Side-chain substitutions in a nanobody modelled against LYR motif-containing protein 2

The target was LYR motif-containing protein 2 from Panpulmonata, possibly a single domain of it: MSYKTLKQFILRSEVLKLYRSFLRLSYKVEDKARRKELQYWIRSDFDSNKNHTEEEVIKMAISRGKLSLRELEQTIMIAK

The starting nanobody, numbered sequentially along its chain like the target, was: QVQLQESGGGLVQAGGSLRLSCAASGNTSSIAGSGWYRQAPGKEREFVASIKRDGTAVYADSVKGRFTISRDNAKNTVYLQMNSLKPEDTAVYYCAVSLSKILFSAGADSYWGQGTQVTVSS

This is the structural model for those sequences.
Amino acid sequence: MSYKTLKQFILRSEVLKLYRSFLRLSYKVEDKARRKELQYWIRSDFDSNKNHTEEEVIKMAISRGKLSLRELEQTIMIAK
Amino acid sequence: QVQLQESGGGLVQAGGSLRLSCAASGNTSSIAGSGWYRQAPGKEREFVASIKRDGTAVYADSVKGRFTISRDNAKNTVYLQMNSLKPEDTAVYYCAVSLSKILFSAGADSYWGQGTQVTVSS
């Protein structure tokens, strides 16, 4: 993946930070098979979005990702 | 409550194919995701493949390109087409569903089938 501008680099860093937050959260899932499943879904979602280069598309993906992270946190807390 | 019935397991030669089915009954309208898992003797259960209601699917690396998960919403049935089978695919295969509103199968409200044996001989 190529970083064409400073803005694209900053946005890419935000995406990577969000990806790491999802992975960190996944380790709260105690069942190993379910944890691996969740990690495959996380990678799939980020892979499908990583080719976006338009600033507005990337910003919308980040906003949706932050909402999904909060929803996943809630689901994991209910599962406990 | 959701009840799951797996079928389609059996004995097959290496290189062969099998199709597993998982029929769901009961309160199936709440199912958010479905998946297949397997457990070989002496090993921990491992993830194989899962599919969301919209048809998007993910696969474990060890089966990607050989296995295909699919669903028939009208029959509340999930399938696992297993091609190019290898002896290391030998395991009891379990179907599971999640009732979680979140798209991941990590929720507490999961139901599991009793399993179907797949044996791949050399």
């Amino acid at each position: 993946m190529s970083y064409k501008t400073l803005k694209q680099f900053i946005l890419r860093s935000e995406v990577l930070k969000l990806y790491r937050s999802f992975l960190r959260l996944s380790y709260k899932v105690e069942d190993k098979a379910r944890r691996k499943e969740l990690q495959y879904w996380i990678r799939s979602d980020f892979d499908s979005n990583k080719n976006h280069t338009e600033e507005e598309v990337i910003k919308m993906a980040i906003s949706r990702g932050k909402l999904s992270l909060r929803e996943l946190e809630q689901t994991i807390m209910i599962a406990k | 409550q959701v009840q799951l019935q797996e079928s389609g397991g059996g004995l097959v030669q290496a290189g062969g194919s099998l199709r597993l089915s998982c029929a769901a009954s009961g309160n199936t309208s709440s199912i958010a995701g479905s998946g297949w898992y397997r457990q070989a003797p002496g090993k921990e259960r491992e993830f194989v493949a899962s599919i969301k209601r919209d048809g998007t699917a993910v696969y474990a690396d060890s089966v990607k390109g050989r296995f295909t998960i699919s669903r028939d919403n009208a029959k509340n049935t999930v399938y696992l087409q297993m091609n190019s089978l290898k002896p290391e695919d030998t395991a009891v295969y379990y179907c599971a569903v999640s009732l979680s509103k979140i798209l991941f199968s990590a929720g507490a409200d999961s139901y599991w089938g009793q399993g179907t044996q797949v044996t791949v001989s050399s």

All structures and effects on binding described here were computed, not measured.

In the first trial, V58P + Y59F + F104L + A106P scored far below the starting design, which remained the incumbent, the best design so far. The binder's Val58, in CDR2, had rested against the target's Tyr40 and Trp41, and its Phe104, in CDR3, against Leu38 and Leu72. The variant could not be placed reliably on the target. Two new prolines may have strained the backbone, but the cause could not be traced.

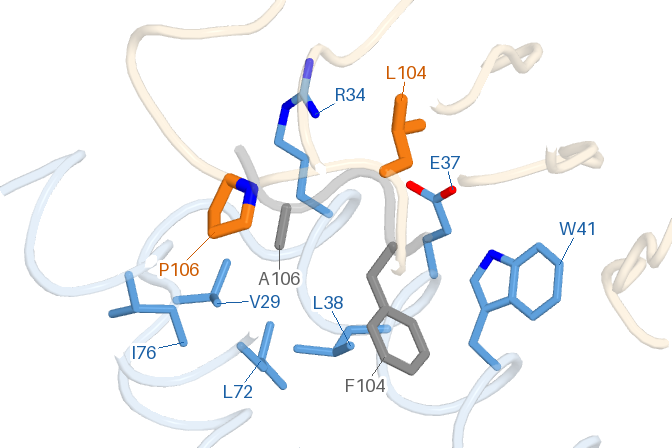
F104L and A106P near target Arg34, Leu38 and Leu72, with old side chains gray, new ones orange and target residues blue. Dashes in these pictures mark polar contacts in a single prediction; the text goes by what most predictions agree on, which may be fewer bonds.

T56N + S100R + I102L + S105N left predicted affinity about level, and the incumbent stayed. The binder's Asn56 lay against target Trp41 as threonine had, and Leu102 kept contact with target Leu72 while leaving Glu71. At position 105, asparagine gave up serine's hydrogen bond to target Glu37 but kept the backbone bond to Arg34 and leaned on that residue, perhaps an even exchange.

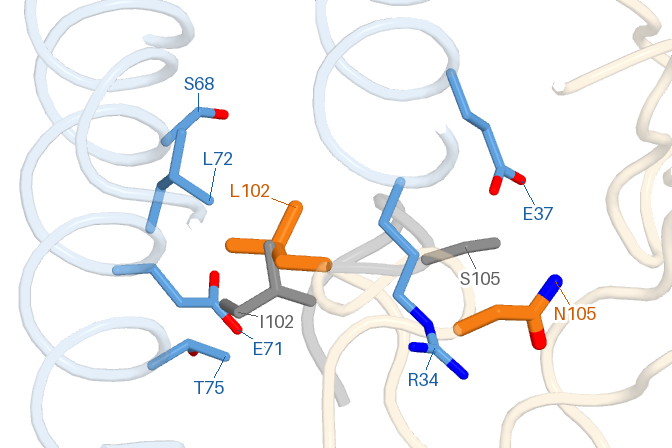
I102L and S105N beside target Arg34, Glu37, Glu71 and Leu72.

The calculation strongly disfavored K52Y + A96E + A108L. In the incumbent, the binder's Lys52 lay on target Trp41 and Ala108 on target Ala79, while Ala96 had no consistent partner. Each replacement was bulkier, and one added a negative charge, but without a dependable model of the complex these possible causes could not be separated.

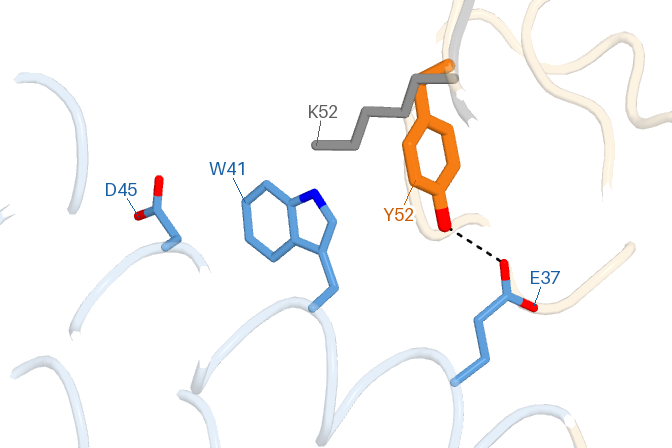
K52Y with target Glu37, Trp41 and Asp45.

I51R + T56E + A96G + F104Y scored about the same as the incumbent and was not adopted. The binder's Tyr104 traded the target's Leu38 and Leu72 for Trp41 and a backbone hydrogen bond to Arg34. Glu56 still touched Trp41 but brought a like charge near target Asp45, and the salt bridge from framework Arg45 to target Asp31 disappeared. New contacts apparently offset the electrostatic costs.

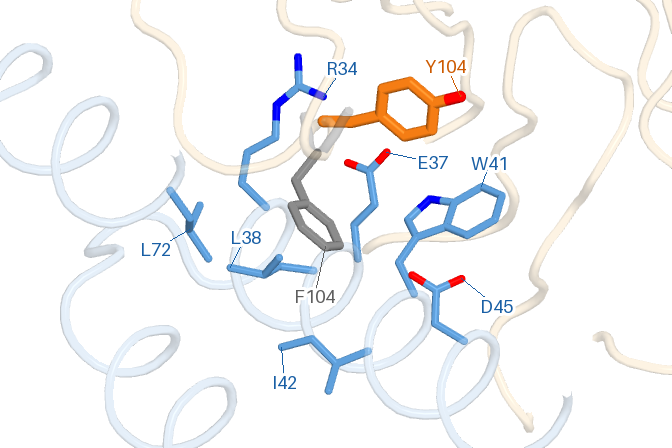
F104Y among target Arg34, Leu38, Trp41 and Leu72.

Predicted affinity decreased with K52F + A57D + A96S + F104W. The binder's Phe52 preserved contact with target Trp41, and Ser96 gained a hydrogen bond to target Arg34. Trp104, however, lay against Arg34 instead of Leu38 and Leu72. Leaving those nonpolar target residues uncovered may have cost more than the new bond returned.

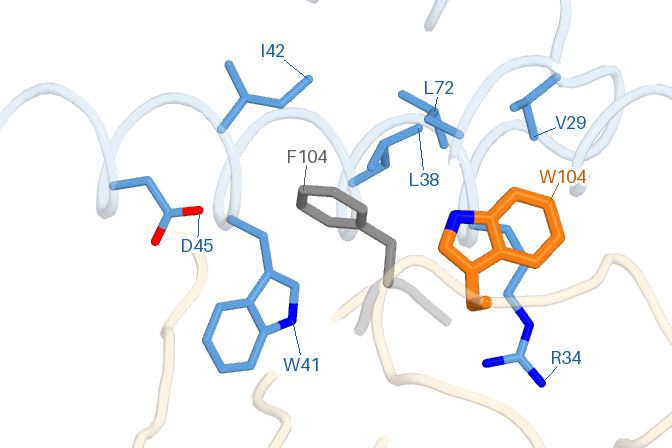
F104W with target Arg34, Leu38 and Leu72.

I102Y + S105P + A106P made little difference to predicted affinity and was set aside. The binder's Tyr102 stayed on target Leu72, and its hydroxyl reached the backbone of target Ser68. Pro105, which has neither a hydroxyl nor a backbone NH, lost serine's bonds to target Arg34 and Glu37, and Pro106 only grazed Arg34. Gain and loss seemed to cancel.

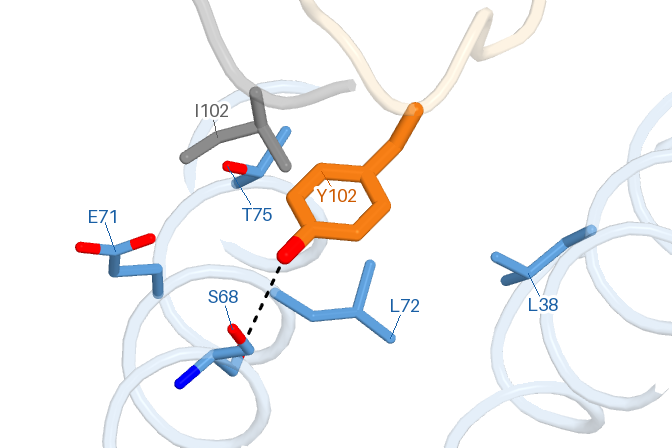
I102Y near target Ser68, Glu71 and Leu72, with the old binder overlaid on the new pose.

T56R + V58L + S105V + A106L was expected to reduce affinity sharply. It enlarged the binder's Thr56 and Val58, both on target Trp41, and removed the Ser105 hydroxyl that bonded to target Glu37. No credible binding arrangement emerged. As in the first trial, Val58 had been replaced, which suggested, without establishing, a close fit against the target's Tyr40 and Trp41.

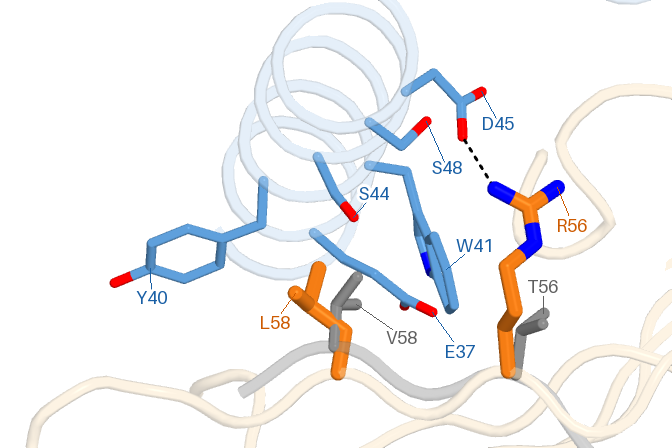
V58L and T56R beside target Tyr40, Trp41 and Asp45.

S50L + I102L + F104V + A108V scored below the incumbent. The binder's Ser50 had hydrogen-bonded to target Glu37 and Trp41, whereas leucine could only press against them, and nearby Thr56 and Val58 lost hold of Trp41. In CDR3, Leu102 and Val104 both left target Leu72. Val108 spread over the target's Thr75, Ile78 and Ala79, evidently without making up the difference.

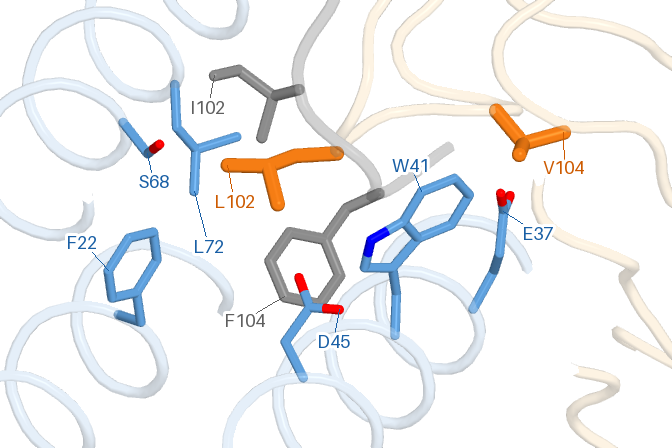
F104V and I102L near target Glu37, Trp41, Ser68 and Leu72, with the old binder superimposed on the new pose.

The calculation neither favored nor disfavored T56S + S100D + S105T, so the starting design stood. The binder's Ser56 kept contact with target Trp41, and Thr105 kept a hydrogen bond to target Glu37. Phe104 withdrew from the target's Leu38 and Leu72, but neighboring Leu103 moved onto them. This suggested that covering the patch mattered more than which loop residue did so.

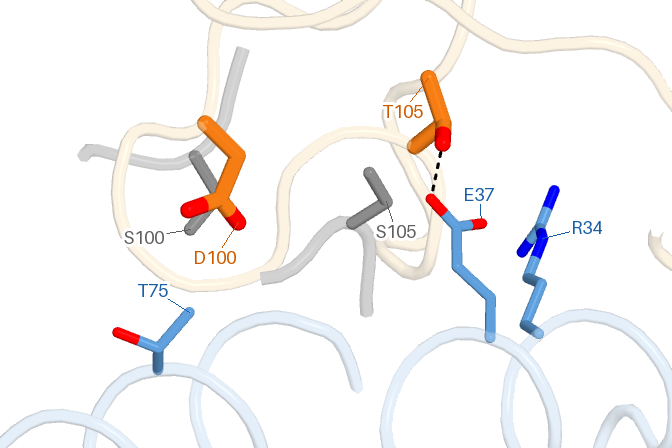
S105T and S100D with target Arg34, Glu37 and Thr75.

K52R + L103Y + S105P + A106P was expected to enhance affinity and became the incumbent. The binder's Arg52 still lay on target Trp41 and added a salt bridge to target Asp45, a pairing suited to its long chain and broad charged tip. Tyr103, replacing a leucine with no regular partner, contacted Trp41 and hydrogen-bonded to target Glu37, taking over a role of Ser105. Pro105 settled against the target's Arg34, Glu37 and Leu38, and the backbone of Pro106 bonded to Arg34. The same prolines had brought no net gain alongside I102Y, so the benefit probably depended on Arg52, Tyr103 or both.

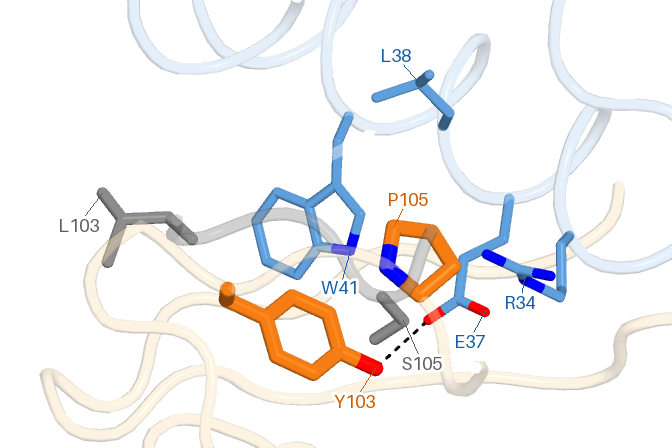
S105P and L103Y against target Arg34, Glu37, Leu38 and Trp41.

Relative to this new incumbent, I51H + T56V + Y103N + A108G decreased predicted affinity. The binder's short Asn103 lost tyrosine's contacts with target Glu37 and Trp41, and Gly108 no longer reached target Ala79. Phe104 shifted onto the target's Phe22, Leu38 and Trp41, but this apparently did not compensate. Positions 51 and 56 kept much the same contacts.

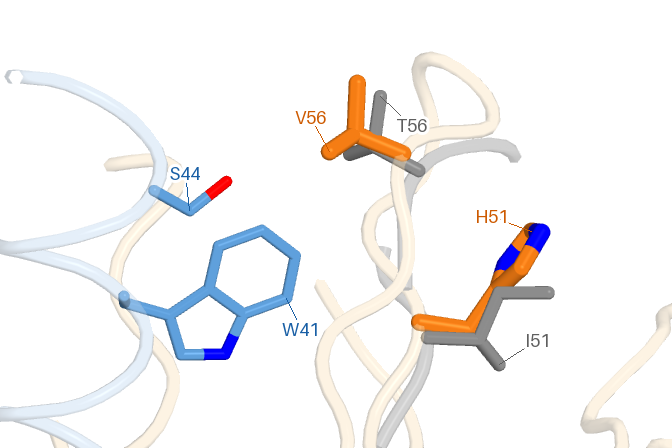
T56V and I51H near target Trp41 and Ser44.

R52K + Y103F + P105Y + A108S also scored below the incumbent. Back at lysine, binder position 52 lost its salt bridge to target Asp45 despite keeping its charge. Phe103, lacking the hydroxyl, no longer bonded to target Glu37 and left Trp41. Tyr105 covered the target's Leu38, Leu72 and Thr75, but Phe104 vacated the latter two, so the polar losses plausibly went unrepaid.

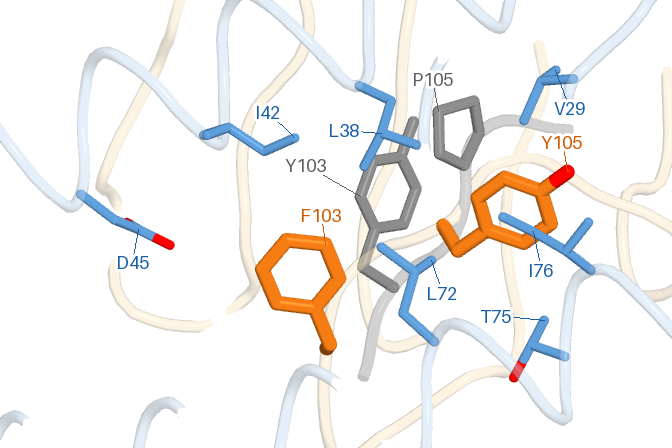
P105Y and Y103F with target Leu38, Asp45, Leu72 and Thr75.

R52D + Y103R + P105N was disfavored by the calculation. The binder's Asp52 could not pair with target Asp45, although Arg103 took up that salt bridge and lay on Trp41. The bond from position 103 to target Glu37 was lost, and Asn105 touched target Thr75 in place of proline's contacts with Arg34, Glu37 and Leu38. A bridge to Asp45 thus seemed insufficient by itself.

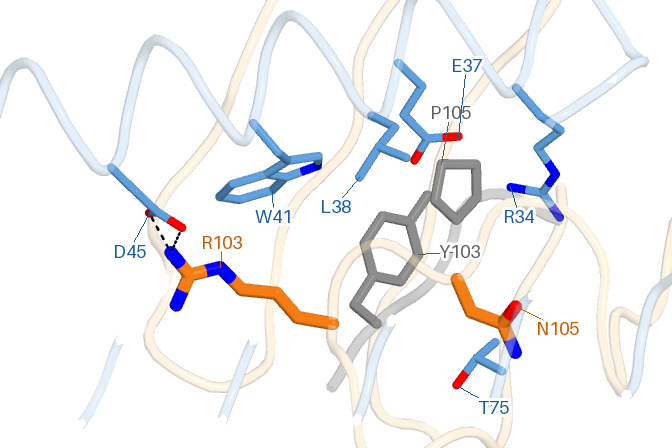
Y103R and P105N among target Glu37, Trp41, Asp45 and Thr75.

Predicted affinity fell with S50A + T56V + Y59G + G107A. The binder's Ala50 touched target Trp41 but could not reproduce serine's hydrogen bonds to it and Glu37. Val56 remained on Trp41, and Ala107 gained contact with target Arg34. The missing hydroxyl was a likely cause, as with S50L, though glycine at 59 might also have loosened the binder's fold.

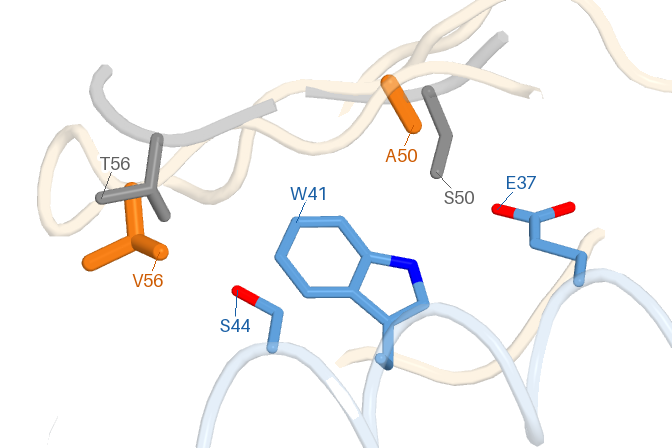
S50A and T56V beside target Glu37, Trp41 and Ser44.

G33L + I102Y + F104I increased predicted affinity and became the incumbent, in a shifted pose. In CDR1, Leu33 reached target Trp41, which glycine had not. The binder's Tyr102 lay against the target's Phe22, Leu38, Ser68 and Leu72 and hydrogen-bonded to Ser68, suiting a nonpolar patch with a polar edge. Ile104 bonded through its backbone to target Arg34 and Glu37. Tyr103 gave up Trp41 and its bond to Glu37, and took over the surface Phe104 had covered, including the target's Val29, Leu72 and Ile76. The gain may have come from this rearrangement as a whole, since I102Y had earlier appeared in a neutral trial.

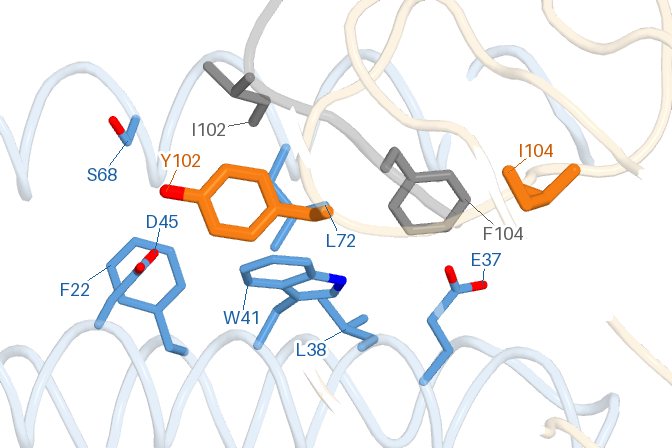
I102Y and F104I near target Phe22, Glu37, Leu38, Ser68 and Leu72, with the old binder laid over the new pose.

S50G + S100G + Y102D was expected to reduce affinity. The binder's Gly50 lost the hydrogen bonds to target Glu37 and Trp41. Asp102, short and charged, was poorly matched to the nonpolar patch and found no stable partner. The pose moved again, with Tyr103 leaving the target's Val29, Arg34 and Glu37 for Ser68 and Glu71.

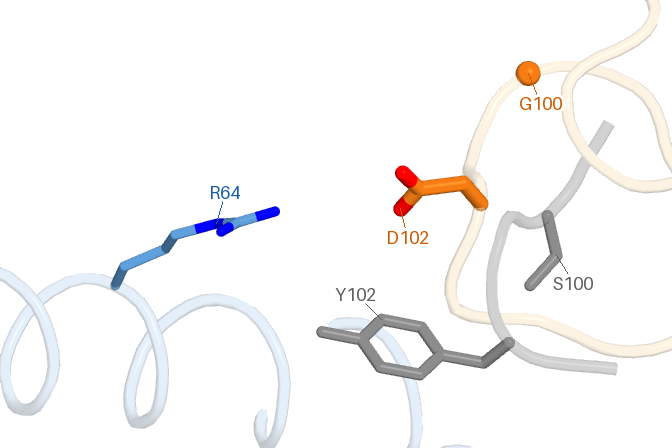
Y102D and S100G with target Arg64, the old binder overlaid on the new pose.

The best design overall carried K52R + L103Y + S105P + A106P together with G33L + I102Y + F104I. It scored far above the start, although its modelled interface was only moderately certain. Its sequence was: QVQLQESGGGLVQAGGSLRLSCAASGNTSSIALSGWYRQAPGKEREFVASIRRDGTAVYADSVKGRFTISRDNAKNTVYLQMNSLKPEDTAVYYCAVSLSKYYIPPGADSYWGQGTQVTVSS

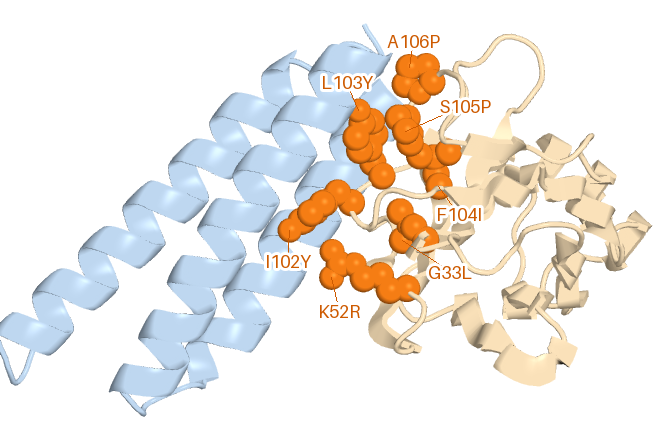
The whole final complex, with the target pale blue, the binder pale orange and the side chains that differ from the start as orange spheres.

The predictions favored a binder that engaged two neighboring surfaces on the target's helices. The first centered on Glu37, Tyr40, Trp41 and Asp45. Here the preferred binder had a small hydroxyl at position 50 for Glu37 and Trp41, arginine at 52 to cross Trp41 and reach Asp45, and leucine at 33 and valine at 58 against Trp41. Framework Tyr37, Phe47 and Asp61 supported it along Glu37 and Tyr40. Position 56 accepted several polar side chains.

The second surface, including the target's Phe22, Val29, Leu38, Leu72 and Ile76, was best covered by tyrosines at binder positions 102 and 103. Beside them, the backbone of Ile104 bonded to target Arg34 and Glu37, while prolines at 105 and 106 rested on the target's Thr75, Arg34 and Ala79.

The calculation disfavored designs that removed the Ser50 hydroxyl, replaced Val58, put an aromatic or acidic residue at 52, placed aspartate at 102, or exchanged Tyr103 for asparagine, phenylalanine or arginine. Because every trial combined substitutions, these preferences remained inferences from combinations rather than isolated effects.